The starting design was a 120-residue nanobody against the sulfur relay protein TusB/DsrH from Methylococcales, both numbered here sequentially along the chain.

Target: MLHLVFQSPIETAILERSDSGDVIVFLENSVLRILQKGALSDSLSRQLTTNRLCVLSDDISVRGIMAEELVKGIEVIDYAELVDLTIKNTVIQSWC

Starting nanobody: DVQLVESGGGLVQPGGSLRLSCAASGDIRYILYMGWYRQAPGKQRELVATIFSGGYILYADSVKGRFTISRDNAKNTVYLQMNSLRPEDTAVYYCNANIRGSDGIFHVYWGQGTLVTVSS

Predicted starting complex, target first:
Amino acid sequence: MLHLVFQSPIETAILERSDSGDVIVFLENSVLRILQKGALSDSLSRQLTTNRLCVLSDDISVRGIMAEELVKGIEVIDYAELVDLTIKNTVIQSWC
Amino acid sequence: DVQLVESGGGLVQPGGSLRLSCAASGDIRYILYMGWYRQAPGKQRELVATIFSGGYILYADSVKGRFTISRDNAKNTVYLQMNSLRPEDTAVYYCNANIRGSDGIFHVYWGQGTLVTVSS
Repeated sequence: MLHLVFQSPIETAILERSDSGDVIVFLENSVLRILQKGALSDSLSRQLTTNRLCVLSDDISVRGIMAEELVKGIEVIDYAELVDLTIKNTVIQSWC
Repeated sequence: DVQLVESGGGLVQPGGSLRLSCAASGDIRYILYMGWYRQAPGKQRELVATIFSGGYILYADSVKGRFTISRDNAKNTVYLQMNSLRPEDTAVYYCNANIRGSDGIFHVYWGQGTLVTVSS
């Protein structure tokens, strides 16, 4: 299953509802929640043991976030990779 | 549910132009992207161009500078202007979209395809 996460107020609910092997992509303002120094860093590090976590490059770039500021293990992807993920996953949950 | 309807395919000479259209209708609450893939005989389907909700545009390297994708948000319609057509552009062109409906779930939709033939 693919999860597309758009809104920054979404807390741990997404992480709690994800199954092992699910892919999670952080988009738009939600990218502010995946910083190394953020409140979710320990939860995200634990999630990375069972899930692939990704962030859209353009969304961190326009917010002045460098890849090195993210929780270690989060992949930076481009728009072409995002399209590919959406095509390869039959179930795509959105979180607004 | 959602339907994608392509139009504008046909036969054209090398160096010619065609304009494809794709209209989305049905249960549409948000369109993440719309675009075009193509599949030539004996080849795998490949991305041609995609336009995202925020306006970002992808092109395949093979079509950059010759093809232009655009959209009309009021009509949920995407267009592909194909200029300087070559025999290698001969393929069935498929509209594709990633759309969230009233169920809050994104689905990937495909049109039935429109044939473009570029004959020398």

The nanobody sat across two neighboring surfaces. Its Tyr33, Tyr37, Phe52, Tyr56, Leu58, Asn98, Val108 and Trp110 covered a helical stretch of the target, from Tyr79 to Ile87. Its third binding loop, CDR3, also reached the target's strands through Gly104 and Phe106. All structures and binding effects described here were computed, not measured.

## Mutant 1: Y33H+R100Q

The binder's Tyr33, in CDR1, rested on target Val83 and Thr86 and hydrogen-bonded to the latter, while Arg100 in CDR3 grazed Ser94 and Cys96. The pair was expected to lower affinity sharply. No reliable pose emerged, perhaps because histidine was too short to replace tyrosine.

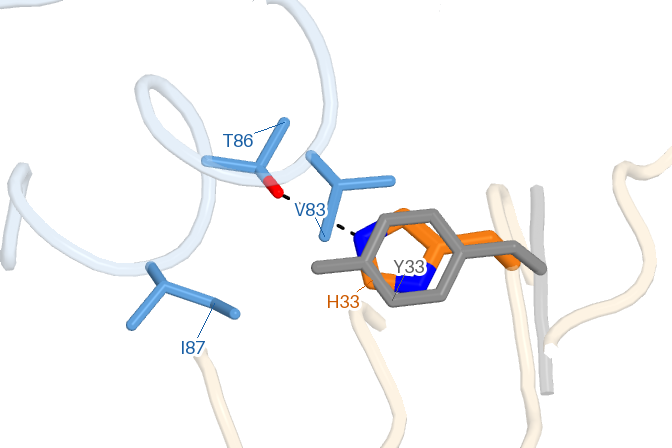
Y33H beside target Val83, Thr86 and Ile87, with the old side chain gray, the new one orange and target residues blue. Dashes in these pictures mark polar contacts in a single prediction; the description keeps to bonds found in a majority of the models.

## Mutant 2: F106S+V108D

In CDR3, Phe106 nestled among target Leu4, Phe6, Ile92 and Ser94, pairing its backbone with Ile92, and Val108 touched Thr86 and Ile87. The modelled interface after F106S+V108D was much less stable, and its geometry uncertain. Losing a ring and adding a charge probably suited this greasy surface poorly.

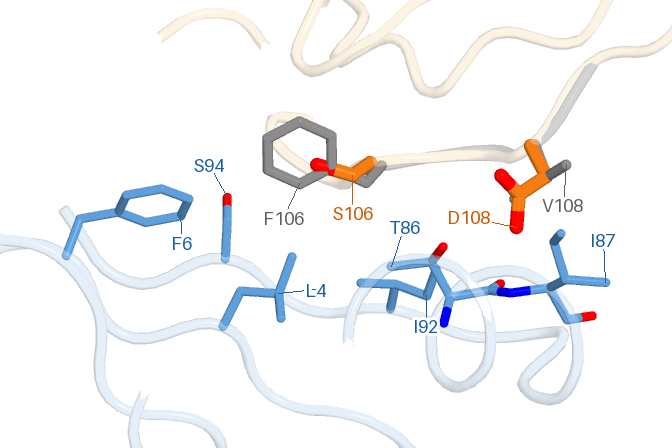
F106S+V108D laid onto the earlier design's pose, near target Leu4, Phe6, Thr86, Ile87 and Ile92.

## Mutant 3: Y30P+F52H

The binder's Tyr30 brushed target Glu28, and Phe52 in CDR2 lay against Tyr79 and Val83. Following Y30P+F52H, the nanobody was predicted to bind far more weakly and could not be placed with confidence. Proline may have distorted CDR1, or histidine may have been too polar.

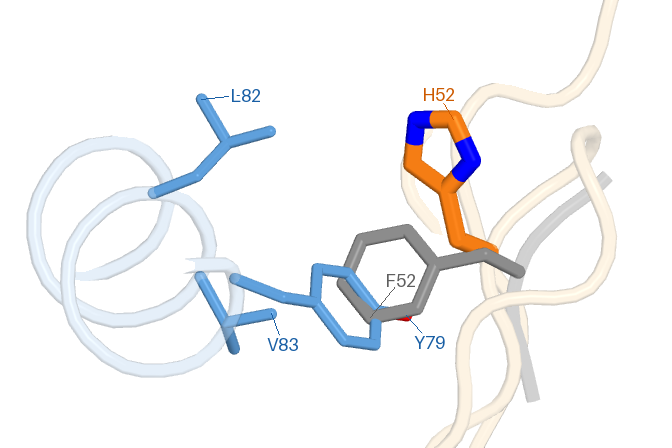
F52H with target Tyr79, Leu82 and Val83.

## Mutant 4: F52S+L58I

Phe52 shared target Tyr79 with its CDR2 neighbor Leu58, which also met Ala80. The prediction was that F52S+L58I weakened binding. The pose was unresolved, but serine would plausibly leave a gap where the ring had been.

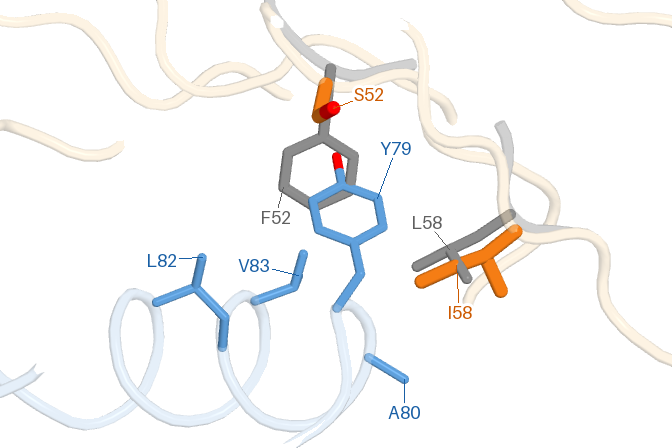
F52S+L58I with target Tyr79, Ala80, Leu82 and Val83.

## Mutant 5: Y30I+F106A

These substitutions replaced the binder's Tyr30, lightly touching target Glu28, and Phe106, seated against the strands. The computed outcome was a loss of binding, with no dependable pose. Phe106 had much more contact to lose, making it the likelier cause.

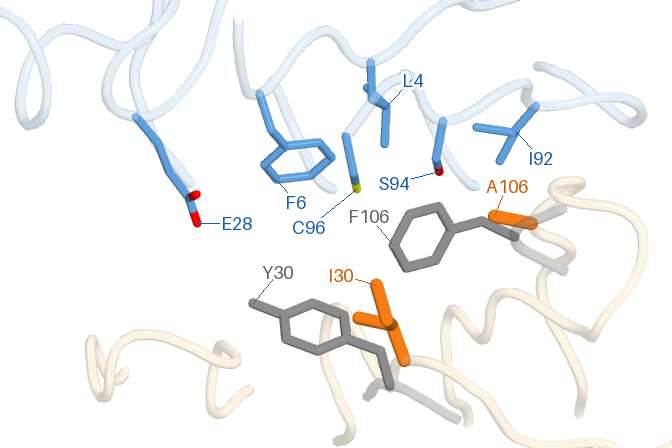
Y30I+F106A with target Leu4, Phe6, Glu28, Ile92 and Ser94.

## Mutant 6: Y33F+F52L

The binder's Tyr33 and Phe52 both leaned on target Val83, with Tyr33 also hydrogen-bonding to Thr86. The predicted effect was much weaker binding, and no clear arrangement formed. Phenylalanine lacks tyrosine's hydroxyl and leucine is smaller than phenylalanine, so both changes may have hurt.

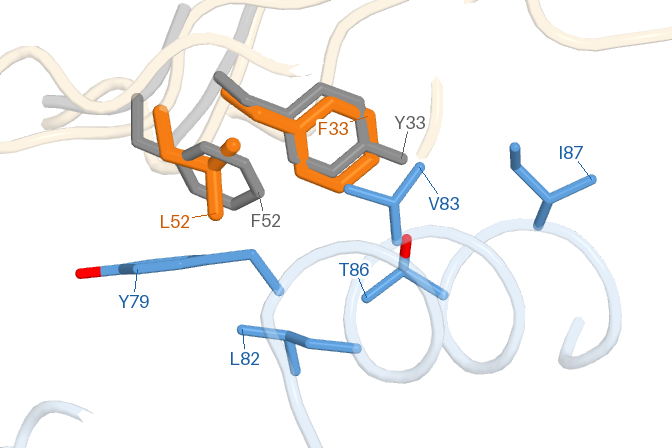
Y33F+F52L with target Tyr79, Val83 and Thr86.

## Mutant 7: Y30F+Y56W

The binder's Tyr30 skimmed target Glu28, while Tyr56 in CDR2 pressed on Tyr79. Y30F+Y56W was expected to reduce affinity greatly. With no trustworthy pose, the cause stayed unclear, though tryptophan may have been too bulky.

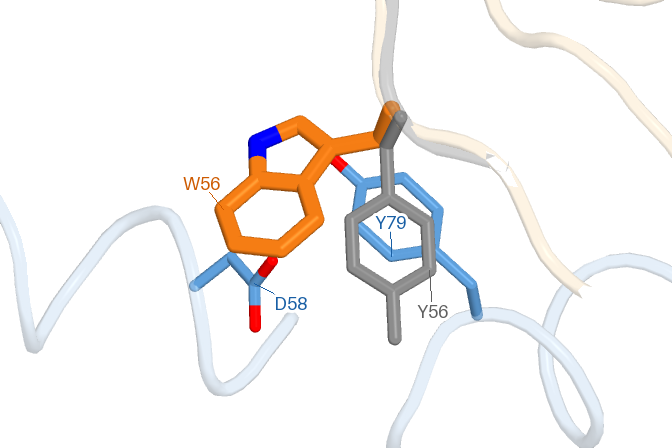
Y56W with target Asp58 and Tyr79.

## Mutant 8: Y33H+L58Y

Both original residues lay on the target helix, Tyr33 at Val83 and Thr86, and Leu58 at Tyr79 and Ala80. The interface after Y33H+L58Y was predicted to be far less stable, leaving the placement in doubt. Histidine had now fared badly with two different partners, pointing toward position 33.

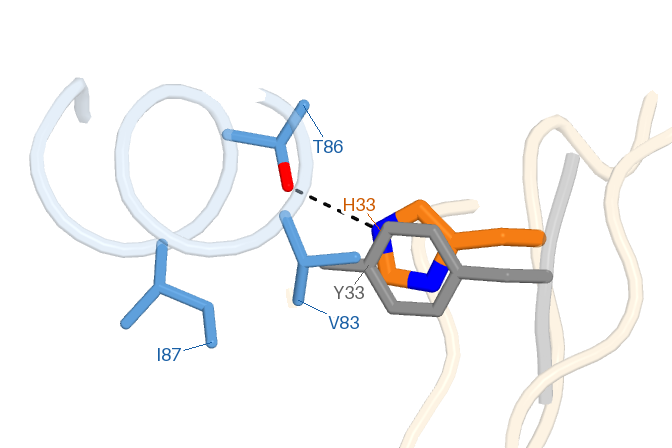
Y33H with target Val83, Thr86 and Ile87.

## Mutant 9: G54N+R100L

Gly54 in CDR2 had no lasting contact, and Arg100 only just reached target Ser94 and Cys96. Following G54N+R100L, the modelled nanobody bound more strongly, and it became the current lead. Asn54 hydrogen-bonded to target Tyr79, while Leu100 still grazed Ser94. The new bond was an appealing explanation, but removing arginine's charge could also have helped.

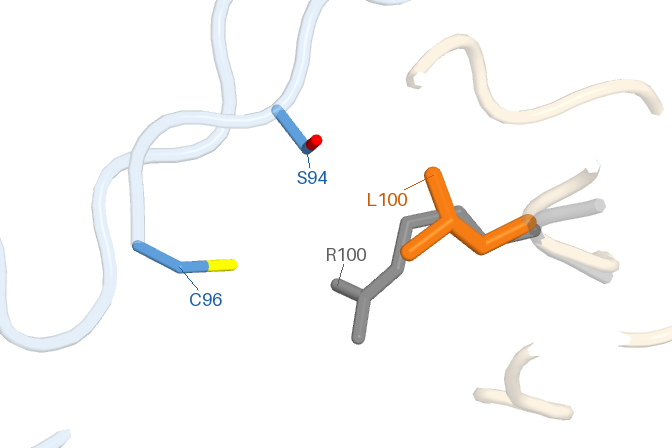
R100L with target Ser94 and Cys96.

## Mutant 10: F52L+G104S

In the current lead, Phe52 covered target Tyr79 and Val83, and the Gly104 backbone hydrogen-bonded to Gln93 and Ser94. The calculation suggested that F52L+G104S weakened binding. Leu52 kept only Tyr79, Ser104 kept only Ser94, and binder Asn98 and Val108 slipped off Thr86. Shorter reach and a less flexible loop may both have contributed.

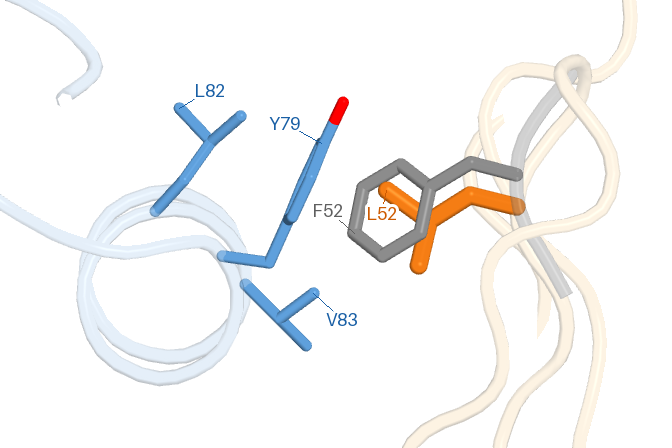
F52L with target Tyr79, Leu82 and Val83.

## Mutant 11: L32Y+Y33F

In CDR1, Leu32 lightly touched target Leu4 and Phe6, next to Tyr33 on Val83 and Thr86. The predicted outcome was a large loss of binding, without a credible pose. Crowding at 32 or the missing hydroxyl at 33 could have been responsible.

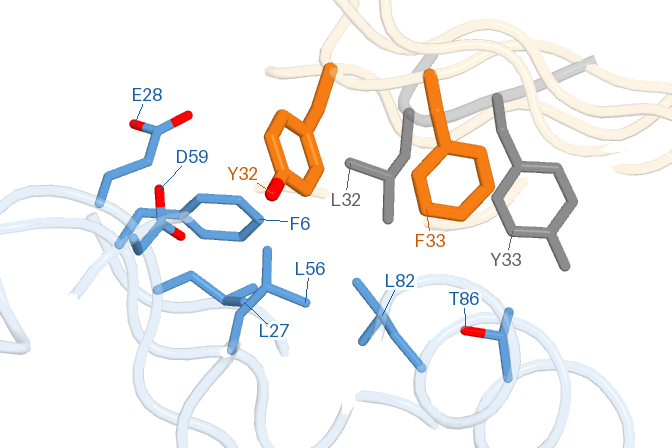
L32Y+Y33F with target Phe6, Leu27, Glu28, Leu82 and Thr86.

## Mutant 12: Y33K+G104Q

The binder's Tyr33 hydrogen-bonded to target Thr86, and the Gly104 backbone to Gln93 and Ser94. The expected effect was that binding became far weaker. The complex never settled, possibly because lysine put a charge against Val83 or glutamine strained CDR3.

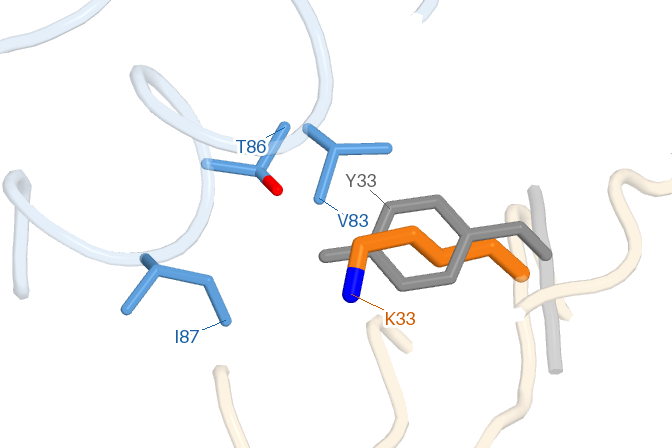
Y33K with target Val83, Thr86 and Ile87.

## Mutant 13: L58G+V108L

The binder's Leu58 met target Tyr79 and Ala80, and Val108 met Thr86 and Ile87. L58G+V108L was expected to lower affinity. Gly58 made no steady contact and Leu108 held only Ile87. Binder Phe52 picked up Leu82, but Asn98 lost Thr86 and Trp110 lost Ile87, suggesting a looser fit along the helix.

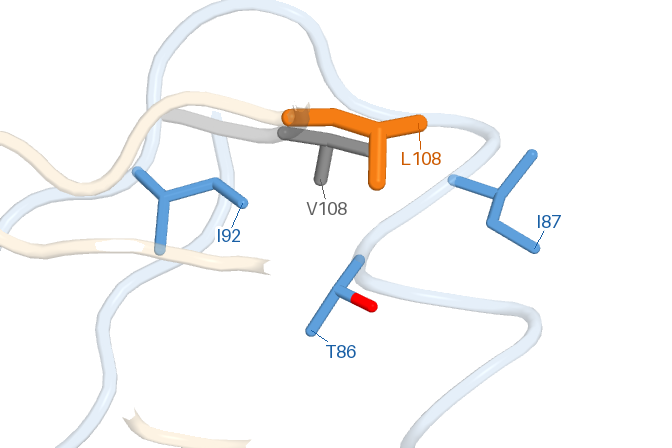
V108L with target Thr86, Ile87 and Ile92.

## Mutant 14: L100F+V108Y

Within CDR3, Leu100 brushed target Ser94 and Val108 sat on Thr86 and Ile87. The computed interface after L100F+V108Y was much less stable, with no convincing pose. The added rings may have overcrowded the loop.

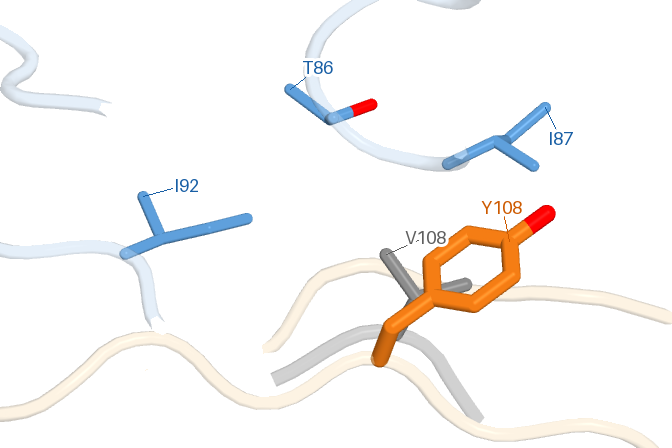
V108Y with target Thr86, Ile87 and Ile92.

## Mutant 15: Y33F+L100T

This mutant altered Tyr33, on target Val83 and Thr86, and Leu100, at the edge of Ser94. It was predicted to bind far more weakly, and its position was uncertain. Y33F had now accompanied three different partners with similar results, implicating the hydroxyl without isolating it.

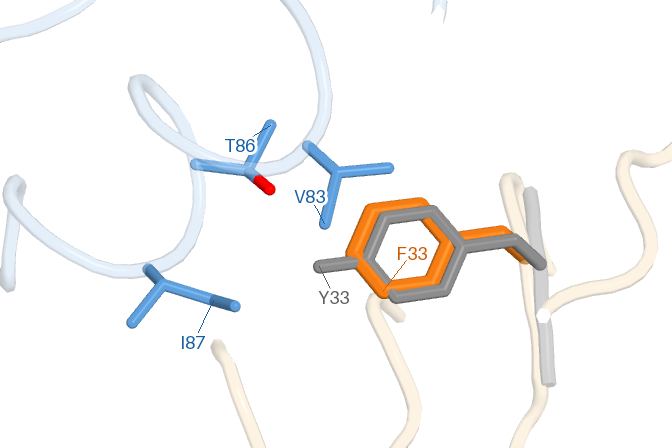
Y33F with target Val83, Thr86 and Ile87.

## Mutant 16: N54Y+Y56L

The binder's Asn54 hydrogen-bonded to target Tyr79, and Tyr56 lay against the same residue. Modelling suggested that N54Y+Y56L weakened binding severely. No firm pose remained, plausibly because both ways of holding Tyr79 were disturbed together.

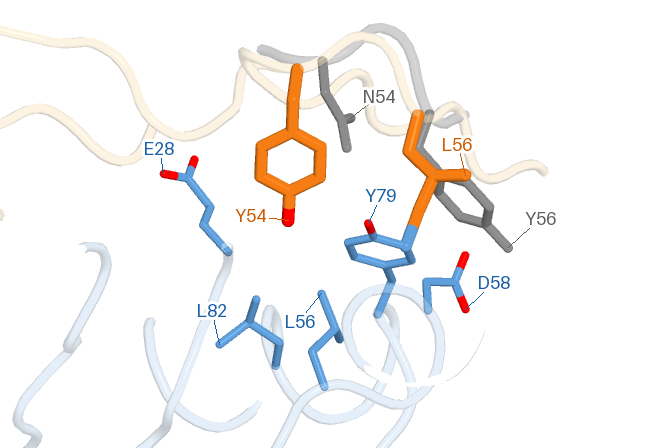
N54Y+Y56L with target Glu28, Asp58, Tyr79 and Leu82.

## Mutant 17: I105F+V108Q

In CDR3, Ile105 made glancing contact with target Ile92 and Gln93, and Val108 rested on Thr86 and Ile87. The predicted outcome was a gain in binding, making this the current lead. Phe105 lay across Val91 and Gln93, Gln108 retained Ile87, and the Gly104 bond to Ser94 became backbone-to-backbone. A closer fit to the strand may have outweighed the loss of binder Asn98 from Thr86 and Trp110 from Ile87.

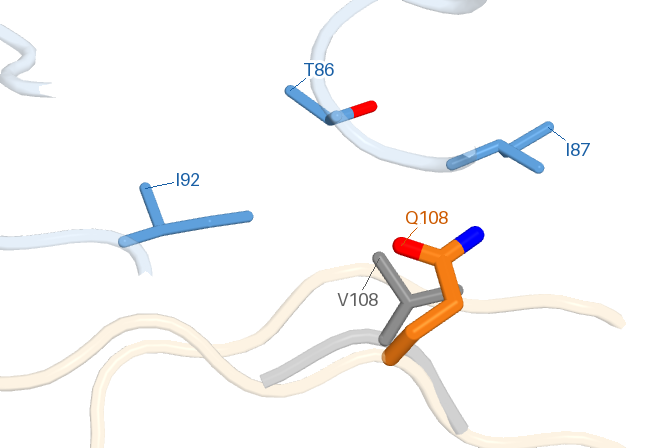
V108Q with target Thr86, Ile87 and Ile92.

## Mutant 18: N98L+G101L

Asn98 in CDR3 now scarcely reached target Thr86 and Ile92, and Gly101 had no stable contact. The computed effect was stronger binding, and this mutant became the current lead. Leu98 settled onto Thr86, and binder Trp110 regained Ile87 as Gln108 left it. Leucine probably suited the methyl group of Thr86, though Leu101, still without a steady contact, might have shaped the loop.

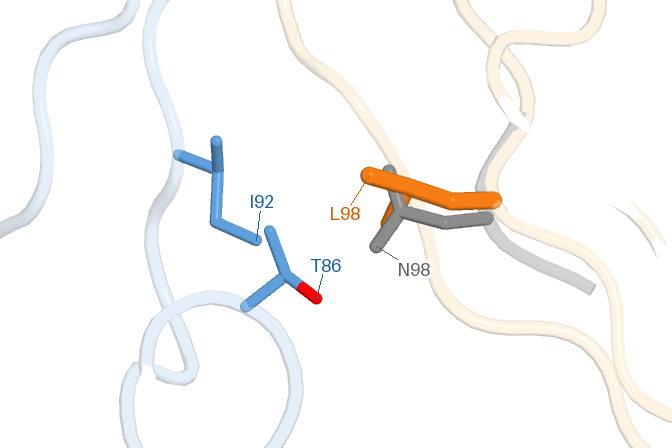
N98L with target Thr86 and Ile92.

## Mutant 19: L58T+L98F

The binder's Leu58 touched target Tyr79 and Ala80, and Leu98 touched Thr86. L58T+L98F was expected to lower affinity steeply. Phe98 reached Leu4 and Ile92 as well as Thr86, and binder Gln108 hydrogen-bonded to Thr86. However, Thr58 lost its hold and Tyr33 stopped packing against Thr86, so the larger ring may have displaced a more valuable contact.

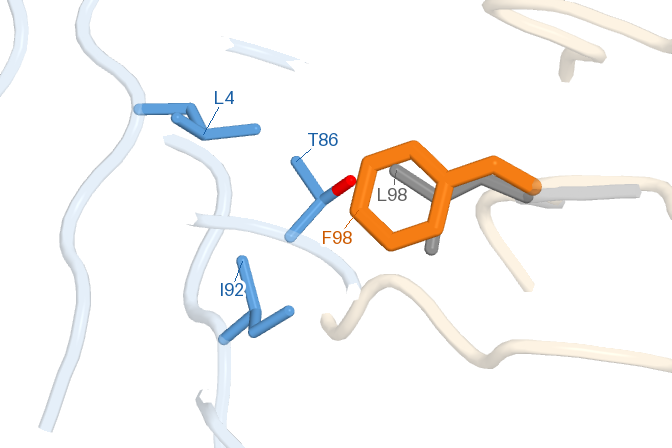
L98F with target Leu4, Thr86 and Ile92.

## The final design

The best design was mutant 18, carrying G54N+N98L+R100L+G101L+I105F+V108Q. It was predicted to bind far better than the start, with a confidently modelled interface.

Final nanobody: DVQLVESGGGLVQPGGSLRLSCAASGDIRYILYMGWYRQAPGKQRELVATIFSNGYILYADSVKGRFTISRDNAKNTVYLQMNSLRPEDTAVYYCNALILLSDGFFHQYWGQGTLVTVSS

In the final model, binder Leu32 rested on target Phe6, Leu100 rested on Ser94, and Gln108 hydrogen-bonded to the Thr86 backbone.

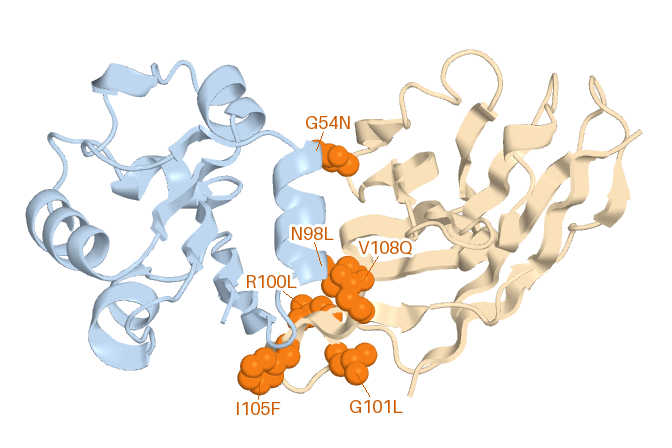
The final complex, with the target pale blue, the binder pale orange and side chains that differ from the start as orange spheres.

## What this target wants

Substitutions always came in pairs, so each preference is an inference. On the target helix, the predictions favored binder Tyr33 for both packing and hydrogen bonding at Thr86, with Leu98 alongside. They favored surrounding target Tyr79 with aromatic Phe52 and Tyr56, aliphatic Leu58 and hydrogen-bonding Asn54, while Tyr37 and Trp110 covered Ile87.

At the target's strands, they favored phenylalanines at binder positions 105 and 106, with Gly104 and Phe106 pairing backbone-to-backbone with Ser94 and Ile92. Leucine suited position 100, and neutral, polar glutamine suited 108.

The predictions argued against replacing Tyr33 or Gly104, shrinking Phe52, Leu58 or Phe106, and placing charges against the hydrophobic patches. Extra bulk was no general remedy either, since mutants with new rings at 32, 54, 58, 98, 100 or 108 all had lower predicted affinity.